# A helical minibinder against a Clostridium C4-type zinc ribbon domain-containing protein

The starting design is a 73-residue minibinder that lays its second and third helices against a helical stretch of a C4-type zinc ribbon domain-containing protein from Clostridium.

Target: MSLLKQLIEIQDNKKNIAACSNLINNHEYTSNLKGVKKEFDIEKSKFKNKDSEISNLRNKYQMVSSNLNNDKDELEKIKFELYNNAGSDLKLIDALQKKFNKKQESIKIVDNQVLKLLEQEEKLSSEKESLKIKLSKLKNDFYTYKNTEGKKINDAREKIKKSEEAIKELEKLIPVDILEIFNKICSSKGTGAAELKDNICSGCRVKVSSMTIDNVNKQQRIVYCDNCGRIIYCNEKKSF

Starting design: MAEEARRLGREVMTMPGLSPDMARRGRRLMRRYLRRFAEAEGDPDKQEAILERMRRYLALVRREAERGARSSS

Co-folded model of the target and the binder:
Amino acid sequence: MSLLKQLIEIQDNKKNIAACSNLINNHEYTSNLKGVKKEFDIEKSKFKNKDSEISNLRNKYQMVSSNLNNDKDELEKIKFELYNNAGSDLKLIDALQKKFNKKQESIKIVDNQVLKLLEQEEKLSSEKESLKIKLSKLKNDFYTYKNTEGKKINDAREKIKKSEEAIKELEKLIPVDILEIFNKICSSKGTGAAELKDNICSGCRVKVSSMTIDNVNKQQRIVYCDNCGRIIYCNEKKSF
Amino acid sequence: MAEEARRLGREVMTMPGLSPDMARRGRRLMRRYLRRFAEAEGDPDKQEAILERMRRYLALVRREAERGARSSS
Repeated sequence: MSLLKQLIEIQDNKKNIAACSNLINNHEYTSNLKGVKKEFDIEKSKFKNKDSEISNLRNKYQMVSSNLNNDKDELEKIKFELYNNAGSDLKLIDALQKKFNKKQESIKIVDNQVLKLLEQEEKLSSEKESLKIKLSKLKNDFYTYKNTEGKKINDAREKIKKSEEAIKELEKLIPVDILEIFNKICSSKGTGAAELKDNICSGCRVKVSSMTIDNVNKQQRIVYCDNCGRIIYCNEKKSF
Repeated sequence: MAEEARRLGREVMTMPGLSPDMARRGRRLMRRYLRRFAEAEGDPDKQEAILERMRRYLALVRREAERGARSSS
């Protein structure tokens, strides 16, 4: 493998590392996961609040229902007294009838209250079930996205590791002085070697001198661009 | 439990003597209870809780129907 081919291969591995590093540093991946998690936490809080509201309604229902049962028992006692104990005492009959009517009106009010509580509980239960479905979907979306995009990130990390190892092995084959020049140009210009196309350095896009073109074609030594200092090469000559 | 749920639902939905508003509300509520009962198959504690609510609602509509019958002549 020629020295120039080795330098080009190092440069290609450096480009692969940069591309994979950009993929790993994808703010969209982190932002998307954070966004789904944030929405899940919001909906989970709504679910817990709904659960607490239902519990409160059930407690109120039990209390009101107990009072209703007591009122029904009192109403039956009044009926028993009217039937069995009042006899022909018109004042007692009138008093018991008024007490019966008042208790019956109270029971009607409590019945309506219980109906409203049952309807409210069913409405809240329906809303809670909708939240449960939404939470399940958000959880599935989170893990589906994490698994698919996480695999891409892990594959990029492995490519970086392999490219770094390849660069280390190639650097062992290159004279230290040439490697130092190449690395300096890479750090300052982005690339350390560039193809000469139509007498133009593809790195800086400036036309090179006739002397430089002749030296590249001779292939006897490393040739540098007159303008940017990159190592220039020619992949193939045109016919003839 | 399934037979009782169906019986309770039929009784509320066919109850005579209810106001149009209460009959409409009762039919809507019982359809929701019956749906949730069917969805709770395999969870007998949840099914029993739904039945208890259905029984309580039926008791309330029976009382309202009895009030309606007494005031009509």

On helix 3, binder Y57 and L60 cover a hydrophobic patch formed by target V114, L115 and L118. Around it, binder R25, R36 and R53 pair with target E119, E122 and E121 respectively, while binder R63 and R67 share target D111.

All structures and binding effects here come from prediction, not from experiment. Each candidate carries substitutions in the binder and is compared with the working design, the best so far.

## The target's L115 patch and neighbouring glutamates

The first candidate combines M22E, R53L and L60A and is predicted to bind far worse. Binder M22 grazed target L115, R53 paired with target E121, and L60 lay against target D111, V114 and L115. The new side chains offer less hydrophobic cover and less positive charge, but the model cannot place the variant reliably, and blame cannot be divided here.

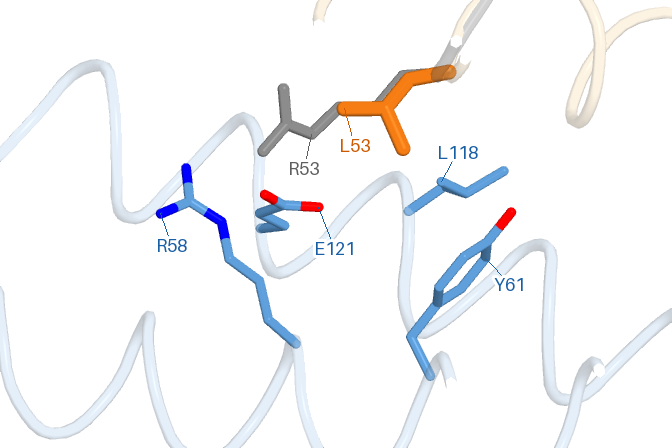
R53L overlaid on the earlier pose near target R58, Y61, L118 and E121, with the old side chain gray, the new one orange and target residues blue. Only one of the repeated predictions is pictured each time, with dashes for its possible hydrogen bonds; the description keeps to bonds found in a majority of the models.

L60F alone also has a strongly negative predicted effect. The ring replaces a leucine seated on target D111, V114 and L115. It may be hard to accommodate among these particular neighbours, though no dependable pose emerges to show that.

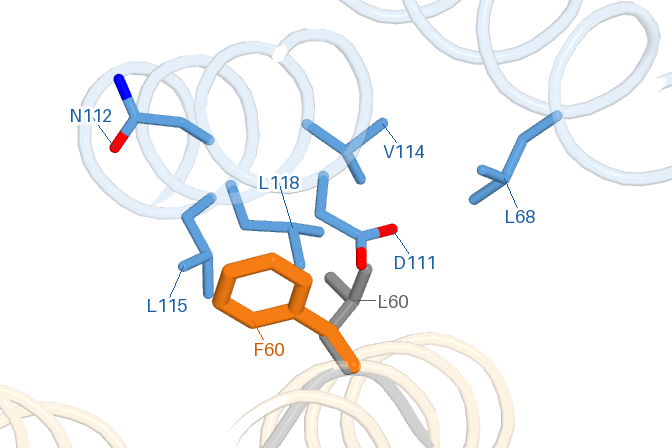
L60F overlaid on the earlier pose, near target L68, D111, V114 and L115.

With L29N and R32I, the design comes out far behind in the prediction. Both original side chains rested on target E122. Asparagine is more polar than leucine, and isoleucine lacks arginine's reach and charge, so either could disturb that packing; the variant's placement is uncertain.

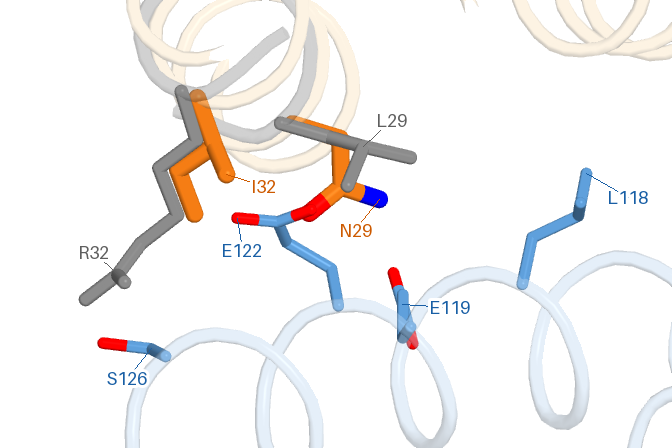
L29N and R32I overlaid on the earlier pose, beside target E119 and E122.

The candidate bearing Y33F, Y57W and R67H is expected to be a much weaker binder. Binder Y33 brushed target L118 and E122, Y57 covered target L115 and L118, and R67 paired with target D111. A bulkier ring or a short, mostly neutral histidine could be responsible, but there is no trustworthy complex to inspect.

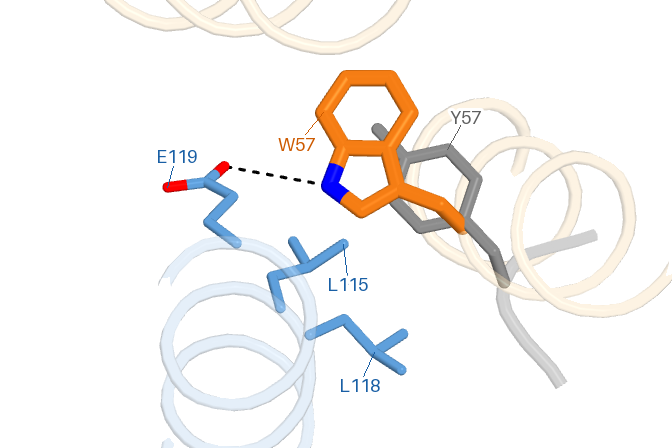
Y57W beside target L115, L118 and E119.

R25K with R36K is predicted to bind far worse, although both substitutions preserve charge. The arginines formed salt bridges with target E119 and E122, and the lysine variant finds no convincing pose. I infer that guanidinium's reach and hydrogen-bonding geometry matter at one or both positions.

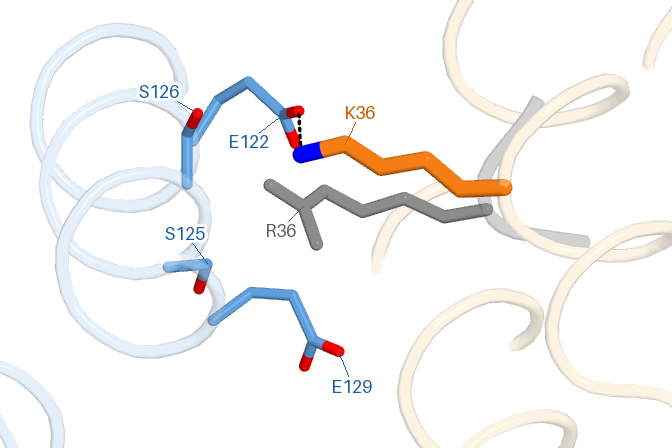
R36K near target E122, S125, S126 and E129.

For M22E by itself, the predicted effect is strongly negative. Methionine only grazed target L115, yet the variant no longer docks reliably. A carboxylate is probably unwelcome beside that leucine on an acidic face, and it could alone account for the first candidate's result. The starting design remains the working design.

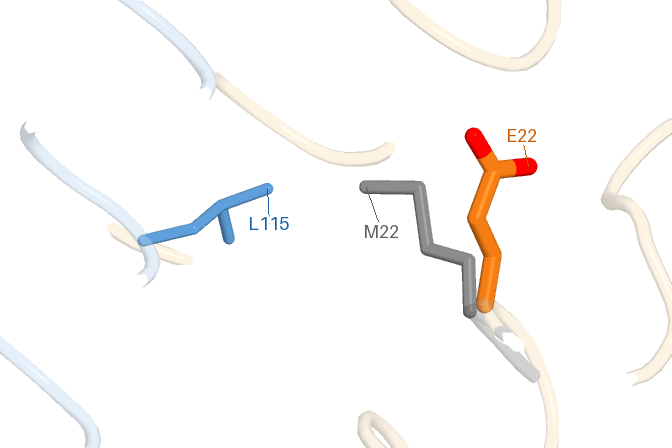
M22E overlaid on the earlier pose, next to target L115.

## Helix 3 along target Y61 and R58

Together, E48R, R56L and E64K come out ahead in the prediction. Binder R56 hydrogen-bonded to target Y61 and packed against it; leucine gives up the bond but lies against both Y61 and target L118, plausibly extending the hydrophobic core. Binder K64 reaches target N112, where glutamate had no stable partner, and binder Y57 gains a hydrogen bond to target E119. Position 48 has no lasting target contact either way. Credit cannot be split, and all three are carried forward.

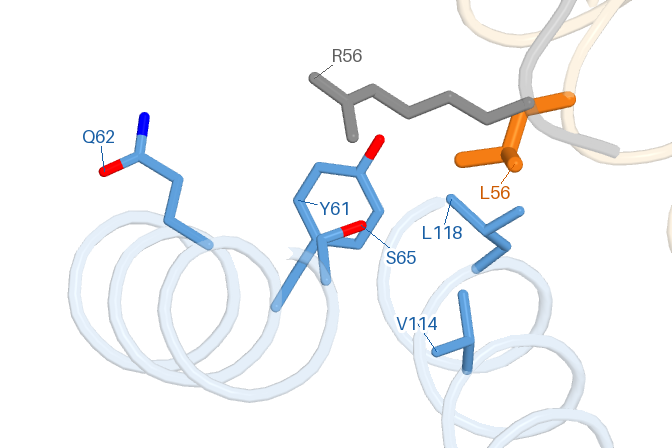
R56L among target Y61, Q62, S65, V114 and L118.

Adding A49H has a positive predicted effect. Alanine made no consistent contact, whereas histidine hydrogen-bonds to target R58. A neutral imidazole can accept a hydrogen bond from arginine without charge repulsion, which likely explains the gain. H49 joins the working design.

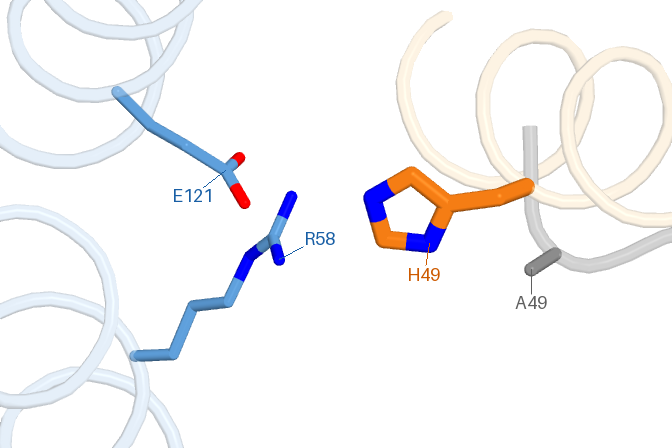
A49H with target R58 and E121.

## The polar rim, from target D111 to E129

R36S, R53I and L60Q together give what is expected to be a much weaker binder. They remove the arginines that paired with target E122 and E121 and put a polar amide where leucine covered target V114 and L115. Any of these could be costly, and the pose is too uncertain to say which.

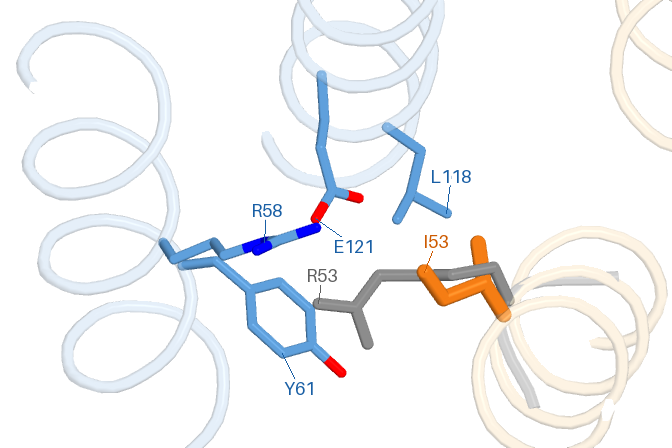
R53I overlaid on the earlier pose, near target R58, Y61, L118 and E121.

The next candidate, R25S with L29Q and R63D, falls far behind in the prediction. Binder R25 and R63 paired with target E119 and D111, while L29 lay across target E119 and E122. Serine is short and uncharged, glutamine is polar, and aspartate would face another acid. That reading rests on chemistry, since no reliable pose results.

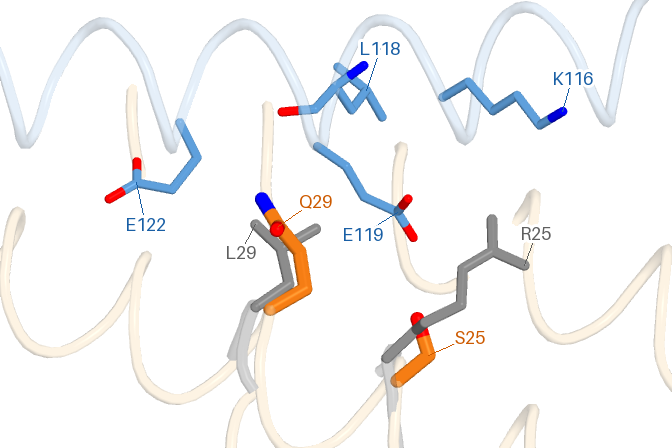
L29Q and R25S overlaid on the earlier pose, near target K116, L118, E119 and E122.

The predicted effect of R25L, H49R and K64R is strongly negative. Binder L25 still touches target E119 but cannot form the salt bridge, and R49 loses the bond to target R58, a like charge. Binder R64 keeps the bond to target N112 and adds packing on target L115, and R53 meets target Y61. However, binder L29, R32 and R36 all lose packing on the glutamates, suggesting that helix 2 loosens.

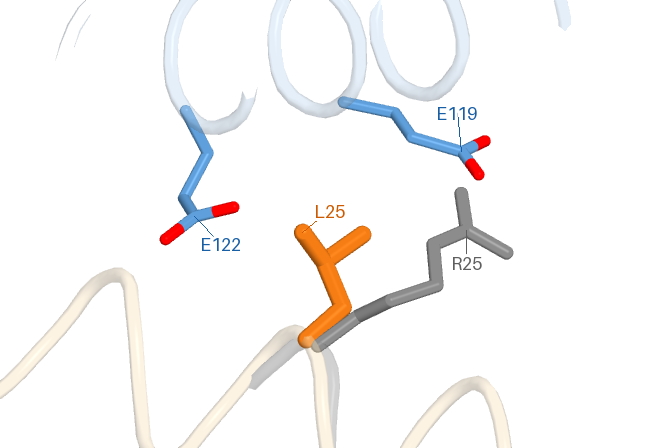
R25L near target E119 and E122, with the old binder overlaid on the new pose.

K64H is predicted to bind about as well as the working design. The hydrogen bond to target N112 disappears, as does binder R36's packing on target S125, so neither seems essential. Lysine stays.

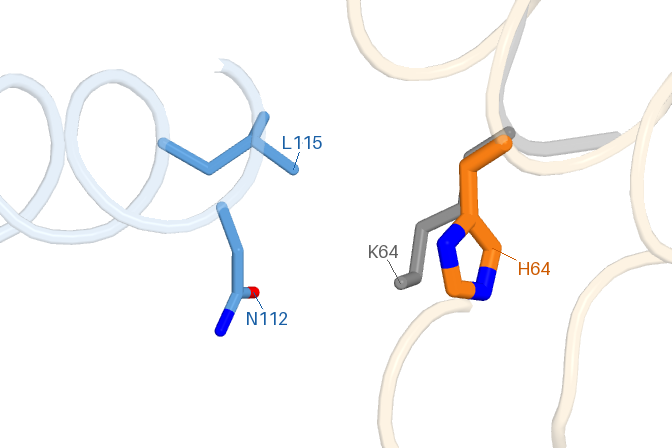
K64H beside target N112 and L115.

A candidate with M22H, H49D and R63K is predicted to bind far worse. Binder H22 brushes target E119 but no longer L115, and D49 fails to engage target R58 despite its opposite charge. Binder K63 retains the salt bridge to target D111. Elsewhere, binder K46 loses a salt bridge to target E129, and R36 and R53 lose packing on target S125 and E121. The damage looks distributed, and H49 is retained.

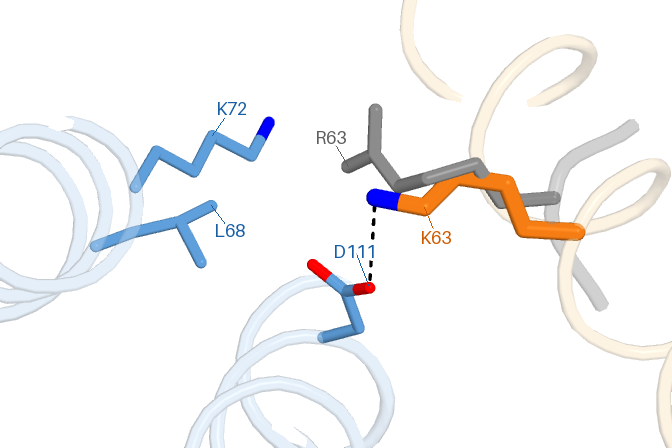
R63K with target L68, K72 and D111.

## Around target L68 and E122

L29M paired with L60F is expected to be a stronger binder. Methionine keeps leucine's contacts with target E119 and E122. Phenylalanine still covers target D111, V114 and L115 and now reaches target L68, while binder R36 extends to target S126. L60F alone was strongly unfavorable in the starting design, so its value appears to depend on context: M29, the substitutions adopted earlier, or both may let the ring settle. Both changes enter the working design.

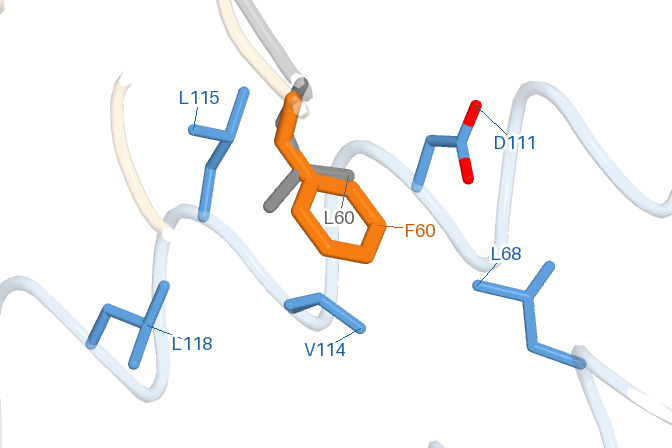
L60F among target L68, D111, V114, L115 and L118.

R36G with R63K comes out far behind in the prediction. Glycine gives up the salt bridge to target E122 and the packing on S125 and S126, and may also destabilize the helix. The pose shifts, binder K63 loses target D111, and binder M22 leaves target L115. Because lysine held that salt bridge in an earlier candidate, I suspect the loss of R36, although the two are not separated.

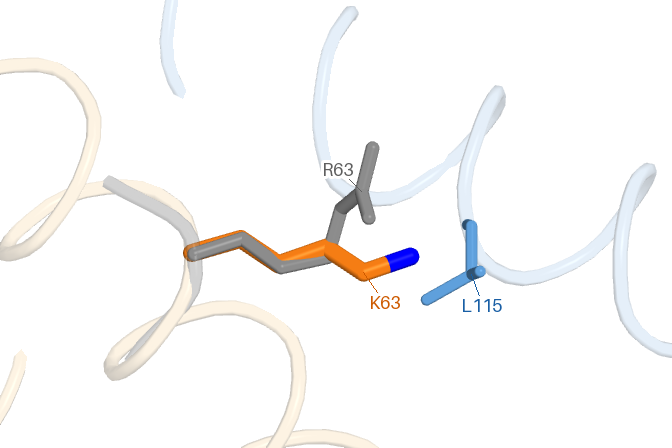
R63K with target L115, the old binder overlaid on the new pose.

## The interface as a whole

The best design carries L29M, E48R, A49H, R56L, L60F and E64K. It has a confidently modelled interface and is predicted to bind far better than the starting design.

Final design: MAEEARRLGREVMTMPGLSPDMARRGRRMMRRYLRRFAEAEGDPDKQRHILERMRLYLAFVRRKAERGARSSS

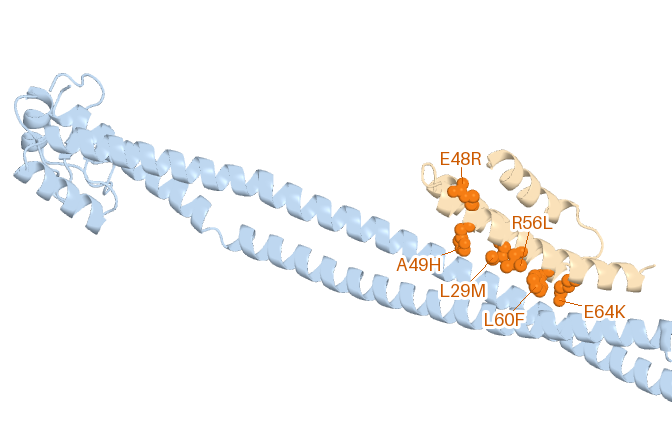
The final complex, with the target pale blue, the binder pale orange and side chains that differ from the start as orange spheres.

The predictions favor hydrophobic cover over target Y61, L68, V114, L115 and L118, supplied by binder L56, Y57, M22 and, in this background, F60. Around that core they favor arginines at binder 25, 36, 53, 63 and 67 facing the target's acids, a nonpolar side chain at 29, and histidine at 49 opposite target R58. Much of this evidence comes from grouped substitutions. Binder position 64 accepts lysine or histidine. The predictions argue against glutamate at 22, against stripping the rim of its arginines, and against assuming that lysine can stand in for them.